# A nanobody against an anti-sigma factor antagonist, swap by swap

The target is an anti-sigma factor antagonist from Marinifilaceae, possibly a single domain of the full protein. The site spans several strands, the loops next to them and parts of the neighbouring helices. The binder is a nanobody. All structures here are models, and the effects on binding are computed estimates that no experiment has tested.

Target sequence: MLNFRMEDQSVVASLEGTRRINSKISDLVKKEIIEFIEQSGKQIVLDLKGISFIDSQGFSALKAIAELACAQDRLFALANVSDDVLELVELVGLKDAFVIGKN

Starting nanobody: QLQLVESGGGLVQPGGSLRLSCAASGFNIRTSAMAWVRQPHGKGLEYIATIISIVDMIWYSDSVKGRFTISRDNAKNTLYLQMNSLKPEDTAMYYCARLRQTLYGLVIDYKGQGTQVTVSS

This is the structural model for those sequences.
């Protein structure tokens, strides 16, 4: 389940109860973050603390969020990205689509 | 109206220091990705420092890491570049830039007029 935290200039979304972003979660993550982007006017941070794996449907959802943020001149950043997830991001060729913050 | 106005350049001897300022108007720097870029005479643009506050990210090129420090003052809407241990190779026009995120990385969407830094004996 997504948890949202309001920061001064950003909305921070985090995932609770999972270590993986897969098809079961990806549509929910995309829908909720996109609604926040459209309504809030704030920059979007997805906190990936505790996430060790993202499958192809998970990356498709993240790419869709990045496309919307780009269209609205908003930053979309990934925070607390593990080495395993960073390797996957690079493997699928999406490293440049996100601002990736180190822990 | 978006504006970026750089200042603080000048002539300095090798080993010296300068502090560049960039006054921004028309947008808030605290919600933007910002950079300093430089252009030596007759050469292309080089990204030297980037700051993205929403993830506490600061990046430096290898050519300036350890010598230059990027910072900002959100209340004054001003970006800074502290340049220490200057070398003749640092001679360039220095620009403050706002970056926009694309699917292929961050790109400059607005750049100031620049301030000249010359490092010479």

Residues are numbered sequentially along each chain, with no antibody numbering scheme. At the start, the binder's Arg30 and Thr31 lie against a target loop carrying Asp8 and Gln9. The binder's Ala33, Ile52, Ile54 and Val55 cover a largely hydrophobic patch around target Val45, Leu75 and Val99. From the nanobody's third binding loop, CDR3, Gln101 and Gly105 hydrogen-bond to the target's backbone, while Leu103 rests on a helix.

## Arginine 30 to histidine

Swapping arginine 30 to histidine moves predicted binding in neither direction. In the binder's first loop, CDR1, Arg30 forms a salt bridge with target Asp8 and lies against Gln9. Histidine keeps the Gln9 contact but gives up the bridge, and binder Gln101 also slips off target Leu75. The charge pair seems to be worth little, as is common where water competes for it. The starting sequence remains the working design.

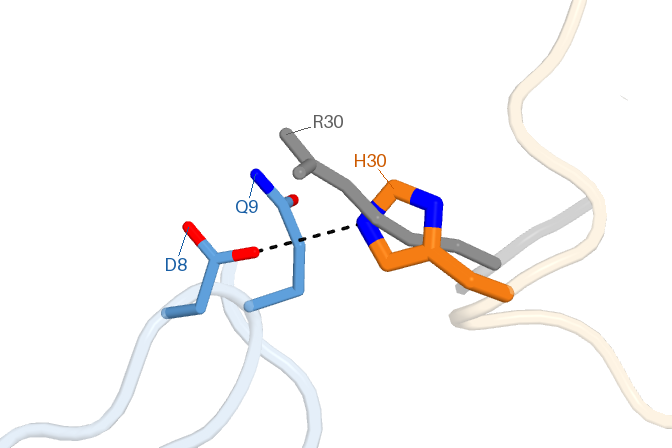
Arginine 30 (gray) to histidine (orange), with target Asp8 and Gln9 in blue. Here and below, any dashes link polar atoms that lie close in one sampled model; the text follows the consensus of the predictions, so the two can differ.

## Threonine 31 to alanine

The variant taking threonine 31 to alanine is predicted to hold the target far better than the working design. Thr31 touches target Gln9 and makes a backbone hydrogen bond to Gln43. Alanine keeps the former and loses the latter, while binder Leu103 picks up target Cys70. These contacts hardly explain so large a gain, though a smaller side chain may let CDR1 settle more comfortably. Ala31 is carried forward.

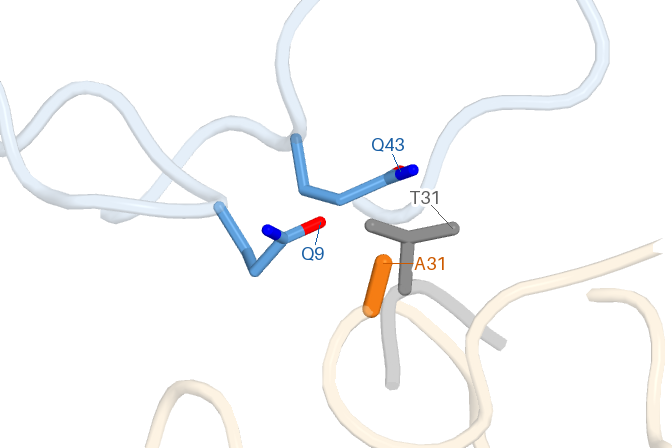
Threonine 31 to alanine, beside target Gln9 and Gln43.

## Arginine 30 to lysine

Arginine 30 to lysine is essentially neutral for modelled binding. Lysine preserves the positive charge, the salt bridge to target Asp8 and the contact with Gln9, and the backbone bond from binder residue 31 to target Gln43 returns. With arginine, histidine and lysine all performing alike, this position looks tolerant. The working design keeps Arg30.

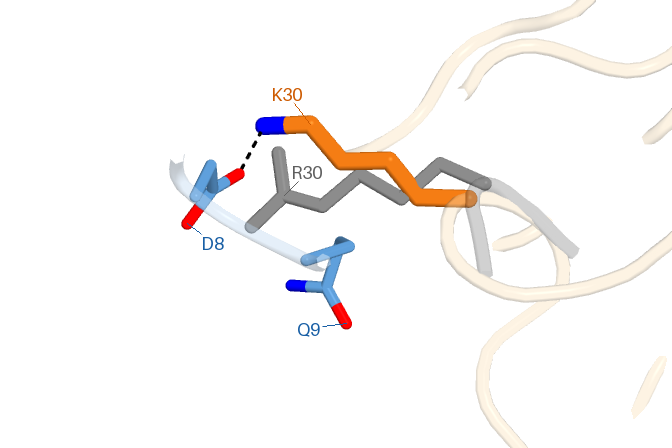
Arginine 30 to lysine, with target Asp8 and Gln9.

## Alanine 33 to isoleucine and isoleucine 52 to tyrosine

Changing alanine 33 to isoleucine together with isoleucine 52 to tyrosine sends predicted binding sharply downward. In the working design, Ala33 just grazes target Leu75, and Ile52 sits on Val99 in a target strand. The variant cannot be placed reliably on the target, so there are no new contacts to read. Both swaps add bulk over the hydrophobic patch, making crowding plausible, but neither can be blamed alone. Both are dropped.

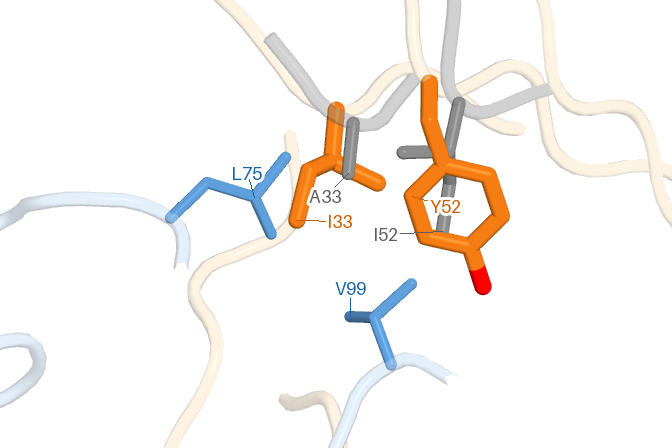
Isoleucine 52 to tyrosine and alanine 33 to isoleucine, with target Leu75 and Val99.

## Alanine 31 to leucine

With alanine 31 changed to leucine, the binder is expected to stick far less well than the working design. Alanine's methyl group lies against target Gln9, whereas the leucine variant yields no trustworthy bound structure. Alanine now outranks both threonine and leucine here, which suggests that there is little room beside this target loop. Ala31 stays.

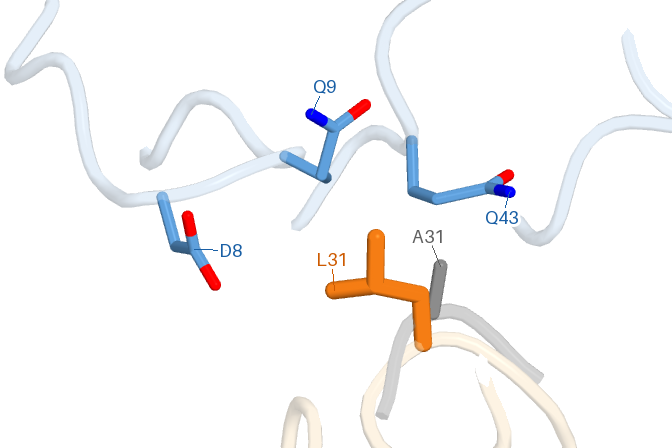
Alanine 31 to leucine, near target Asp8, Gln9 and Gln43.

## Serine 32 to arginine

Serine 32 to arginine is favorable for computed binding. Serine scarcely reaches target Leu75, but the long, positive arginine forms a salt bridge with Asp73 in a target loop. Elsewhere, binder Ala31 gains its backbone bond to target Gln43, binder Val55 meets target Gly101, and binder Leu103 trades its contact with target Cys70 for a backbone hydrogen bond with Ala97. The new charge pair is the likeliest source of the gain, perhaps helped by these adjustments. Arg32 joins the working design.

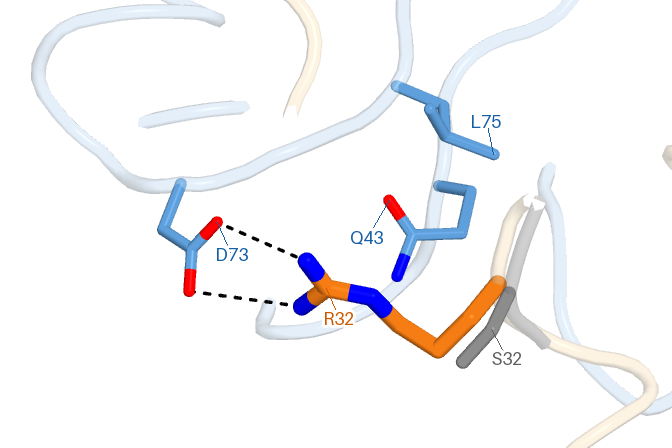
Serine 32 to arginine, with target Gln43, Asp73 and Leu75.

## Glutamine 101 to histidine and leucine 103 to lysine

Predicted binding falls steeply when glutamine 101 goes to histidine and leucine 103 to lysine. The binder's Gln101 lies against target Leu75 and Val99 and hydrogen-bonds to the backbone of Phe76 and Ala97. Its Leu103 rests on target Ala66 and Glu67. No dependable complex emerges for the variant. A rigid histidine ring may fail to reproduce the amide's bonds, and lysine puts a charge where a nonpolar side chain fitted, but the two effects cannot be separated. Neither swap is kept.

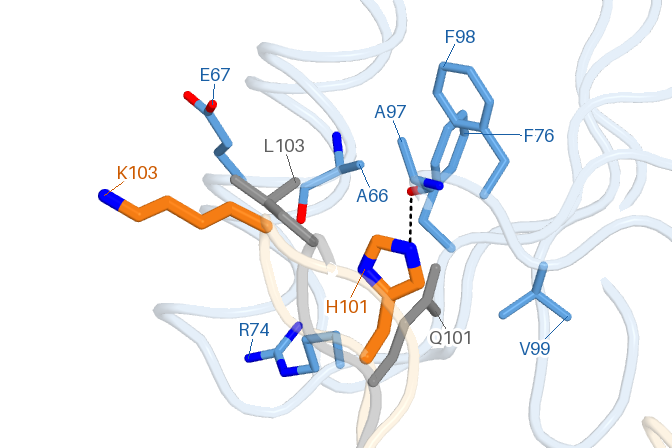
Glutamine 101 to histidine and leucine 103 to lysine, with target residues including Ala66, Glu67, Phe76, Ala97 and Val99.

## Leucine 103 to tryptophan

The binder bearing the leucine 103 to tryptophan swap is predicted to grip much more weakly than the working design. The large ring keeps target Glu67 and reaches Lys63, Leu94 and Ala97, but the Ala66 contact and the backbone bond with Ala97 disappear. Farther off, binder Ala31 loses its bond to target Gln43, and binder Val55 leaves target Ala77. Touching more of the target apparently comes at the price of seating the nanobody less well. Leu103 stays.

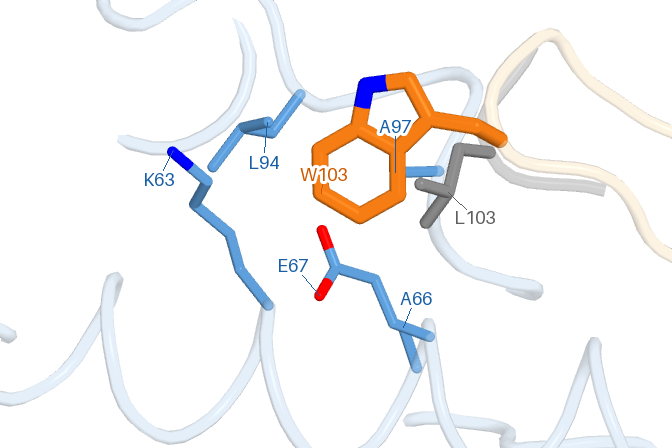
Leucine 103 to tryptophan, among target Lys63, Ala66, Glu67, Leu94 and Ala97.

## Asparagine 28 to arginine and leucine 103 to phenylalanine

Asparagine 28 to arginine with leucine 103 to phenylalanine is strongly unfavorable in the model. Arg28 leans on target Gln9, which asparagine only brushes. Phe103 keeps target Glu67 and the backbone bond with Ala97, and lies against Lys63 and Ala97, but lets go of Ala66. Binder Val55 loses target Ala77 and Gly101, and binder Ala31 loses its bond to target Gln43. The resemblance to the tryptophan variant points toward the aromatic ring, although Arg28 may contribute. The pair is set aside.

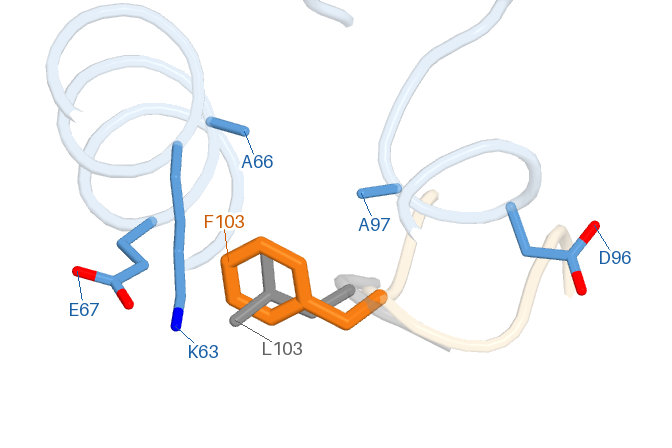
Leucine 103 to phenylalanine, with target Lys63, Ala66, Glu67, Asp96 and Ala97.

## Threonine 102 to leucine

Taking threonine 102 to leucine shifts predicted binding downward. Thr102, in CDR3, makes only glancing contact with target Cys70, Asp96 and Ala97. Leucine still skims Cys70 and Asp96 but adds no real packing, and target Gln43 loses its contacts with binder Ala31 and Ile54. The extra hydrophobic surface seems to find nothing useful to cover. The working design keeps threonine.

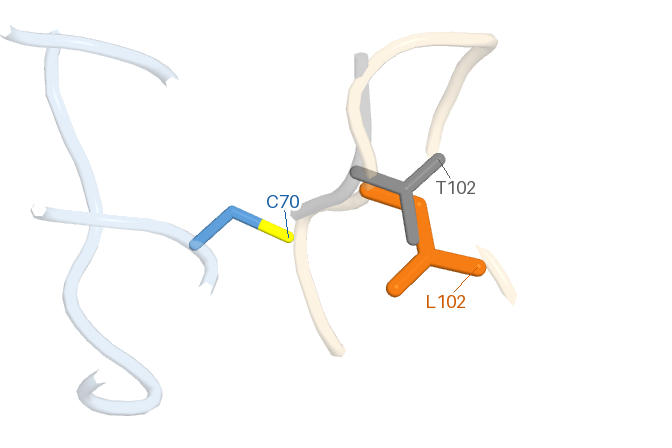
Threonine 102 to leucine, beside target Cys70.

## Isoleucine 52 to methionine

The variant with isoleucine 52 changed to methionine is expected to bind far worse than the working design. Ile52, in CDR2, rests on target Val99, and with methionine the complex becomes too uncertain to interpret. Both side chains are hydrophobic and similar in size, so the compact, branched shape of isoleucine probably matters. That would also fit the earlier variant containing tyrosine here. Ile52 is retained.

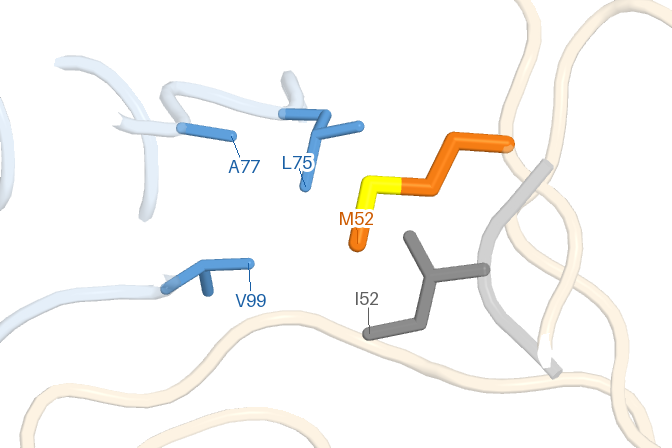
Isoleucine 52 to methionine, with target Leu75, Ala77 and Val99.

## Arginine 100 to threonine

Arginine 100 to threonine is very unfavorable for computed binding. The binder's Arg100 lies along target Asp73, forms a salt bridge with it and hydrogen-bonds to the backbone of Cys70. Threonine offers only a hydrogen bond to Asp73, and binder Ala31 and Val55 lose target Gln43 and Ala77, respectively. A short, neutral side chain apparently cannot replace arginine's reach and charge, in keeping with the gain from Arg32 at the same aspartate. Arg100 stays.

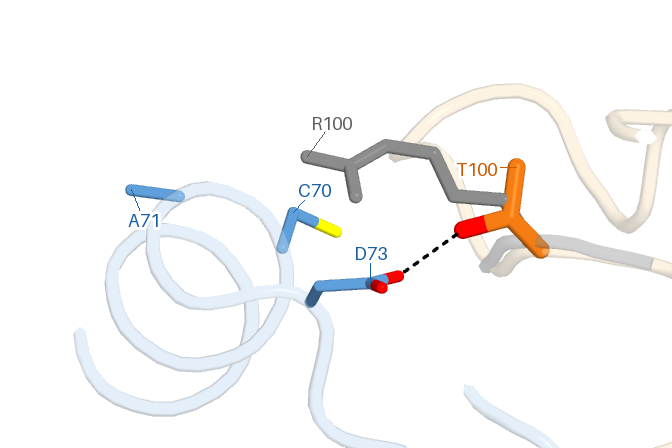
Arginine 100 to threonine, near target Cys70, Ala71 and Asp73.

## Threonine 102 to glycine

Swapping threonine 102 to glycine drives predicted binding far down. Glycine merely brushes target Cys70, and the telling changes are in its neighbours. Binder Gln101 loses target Leu75 and its bond to Ala97, while binder Leu103 shifts from target Ala66 to Cys70. Glycine makes a backbone more flexible, so threonine may serve mainly to hold CDR3 in shape. The swap is not kept.

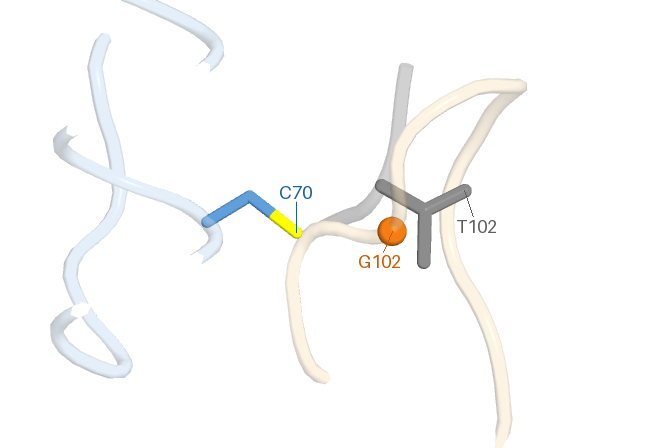
Threonine 102 to glycine, with target Cys70.

## Asparagine 28 to histidine and glutamine 101 to valine

The binder that takes asparagine 28 to histidine and glutamine 101 to valine is predicted to attach far more poorly than the working design. The model gives no reliable arrangement for it. Asn28 hardly touches target Gln9, whereas Gln101 bonds to the backbone of target Phe76 and Ala97, which a valine side chain cannot do. That makes position 101 the stronger suspect, though it is never changed alone. Both swaps are left behind.

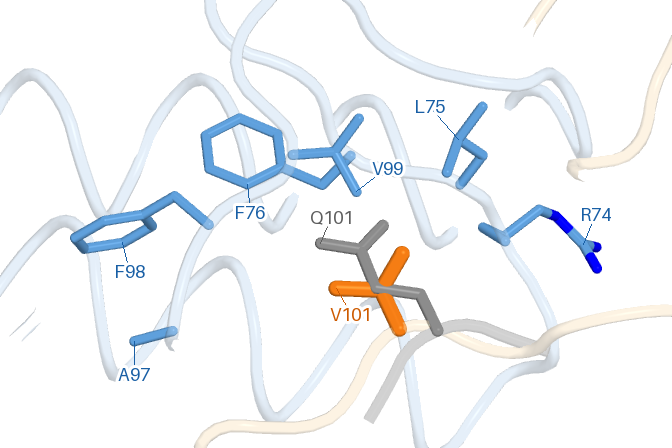
Glutamine 101 to valine, with target Arg74, Leu75, Phe76, Ala97, Phe98 and Val99.

## Arginine 30 to threonine and valine 55 to isoleucine

Arginine 30 to threonine with valine 55 to isoleucine is favorable for modelled binding. Thr30 gives up the salt bridge and only grazes target Asp8 and Gln9, and binder Ala31 loses its bond to target Gln43. Ile55 stays on target Val45 and Ala77 but no longer meets Gly101. The contacts alone do not explain the gain. Isoleucine may fill the hydrophobic strand surface more snugly, but either swap could be responsible. Both enter the working design.

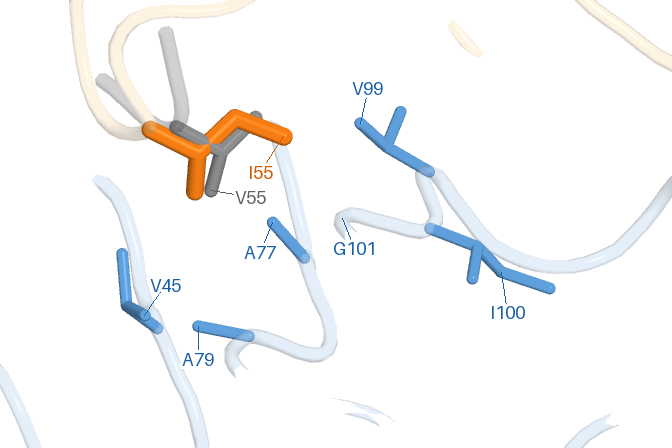
Valine 55 to isoleucine, with target Val45, Ala77, Ala79, Val99, Ile100 and Gly101.

## Threonine 102 to isoleucine

With threonine 102 changed to isoleucine, predicted binding drops a long way. Isoleucine only skims target Cys70. Binder Gln101 and Leu103 both lose their hydrogen bonds to target Ala97, and Leu103 also comes off Ala66. Isoleucine branches just as threonine does, so branching is not enough. Taken with leucine and glycine, this suggests that the loop depends on threonine's modest size, its hydroxyl or both. Thr102 remains.

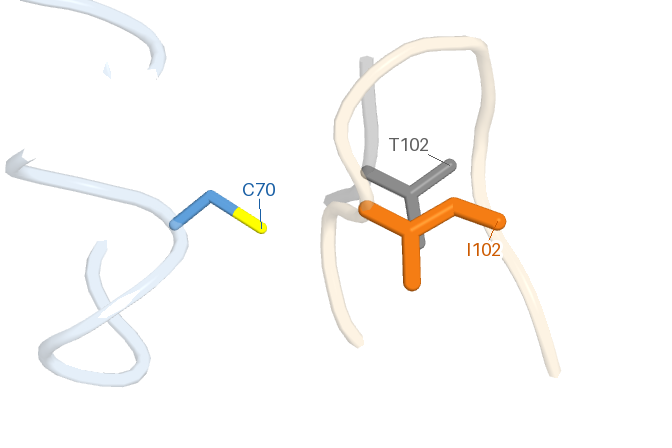
Threonine 102 to isoleucine, next to target Cys70.

## Alanine 33 to glutamate

The variant carrying alanine 33 to glutamate is expected to hold the target much less well than the working design. Glutamate presses on target Leu75, which alanine only just reaches, and binder Ile54 loses target Gln43. A carboxylate is costly to strip of water, and leucine offers it no polar partner, so the closer contact is probably a liability. Bulk may matter too, as the earlier variant containing Ile33 hints. Ala33 is kept.

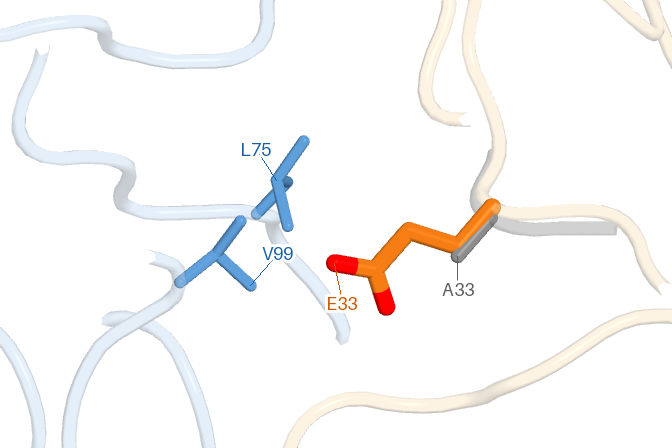
Alanine 33 to glutamate, with target Leu75 and Val99.

## The final design and what the target wants

The best design in the series changes arginine 30 to threonine, threonine 31 to alanine, serine 32 to arginine and valine 55 to isoleucine. It is predicted to bind far better than the start, and its interface is modelled with confidence.

Final nanobody: QLQLVESGGGLVQPGGSLRLSCAASGFNITARAMAWVRQPHGKGLEYIATIISIIDMIWYSDSVKGRFTISRDNAKNTLYLQMNSLKPEDTAMYYCARLRQTLYGLVIDYKGQGTQVTVSS

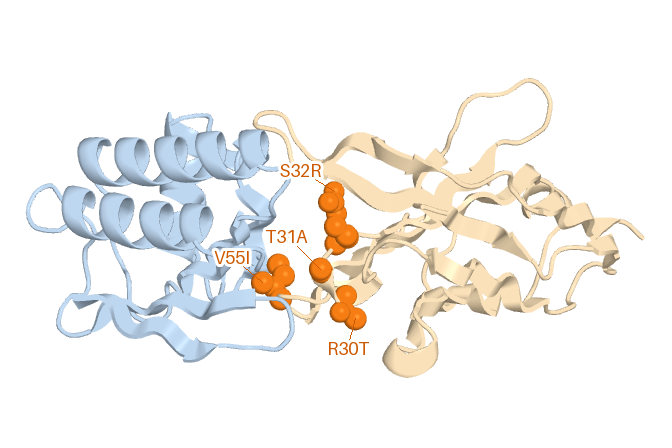
The final complex, with the target in pale blue, the binder in pale orange and the side chains that differ from the start as orange spheres.

The predictions favor branched hydrophobic side chains at binder positions 52, 54 and 55, covering target Val45, Leu75, Ala77 and Val99, although the case for Ile54 rests on contacts alone. They also favor arginines at binder positions 32 and 100, both paired with target Asp73. The binder's Asp109 lies near that same aspartate, a possible repulsion that no variant tests. By contrast, the salt bridge from position 30 to target Asp8 appears dispensable.

In CDR3, the preferred arrangement has Gln101 bonding to the target's backbone, Thr102 apparently supporting the loop and Leu103 resting on the helix at target Ala66 and Glu67. Backbone bonds from binder Leu103 and Gly105 to target Ala97 and Asp96 complete it. In CDR1, alanine does best at positions 31 and 33.

The predictions argue against bulk at binder position 31, glutamate at 33, methionine at 52, a short neutral residue at 100, glycine or larger hydrophobes at 102 and large aromatic rings at 103. On this surface they reward a close fit and well-placed charge more than added bulk.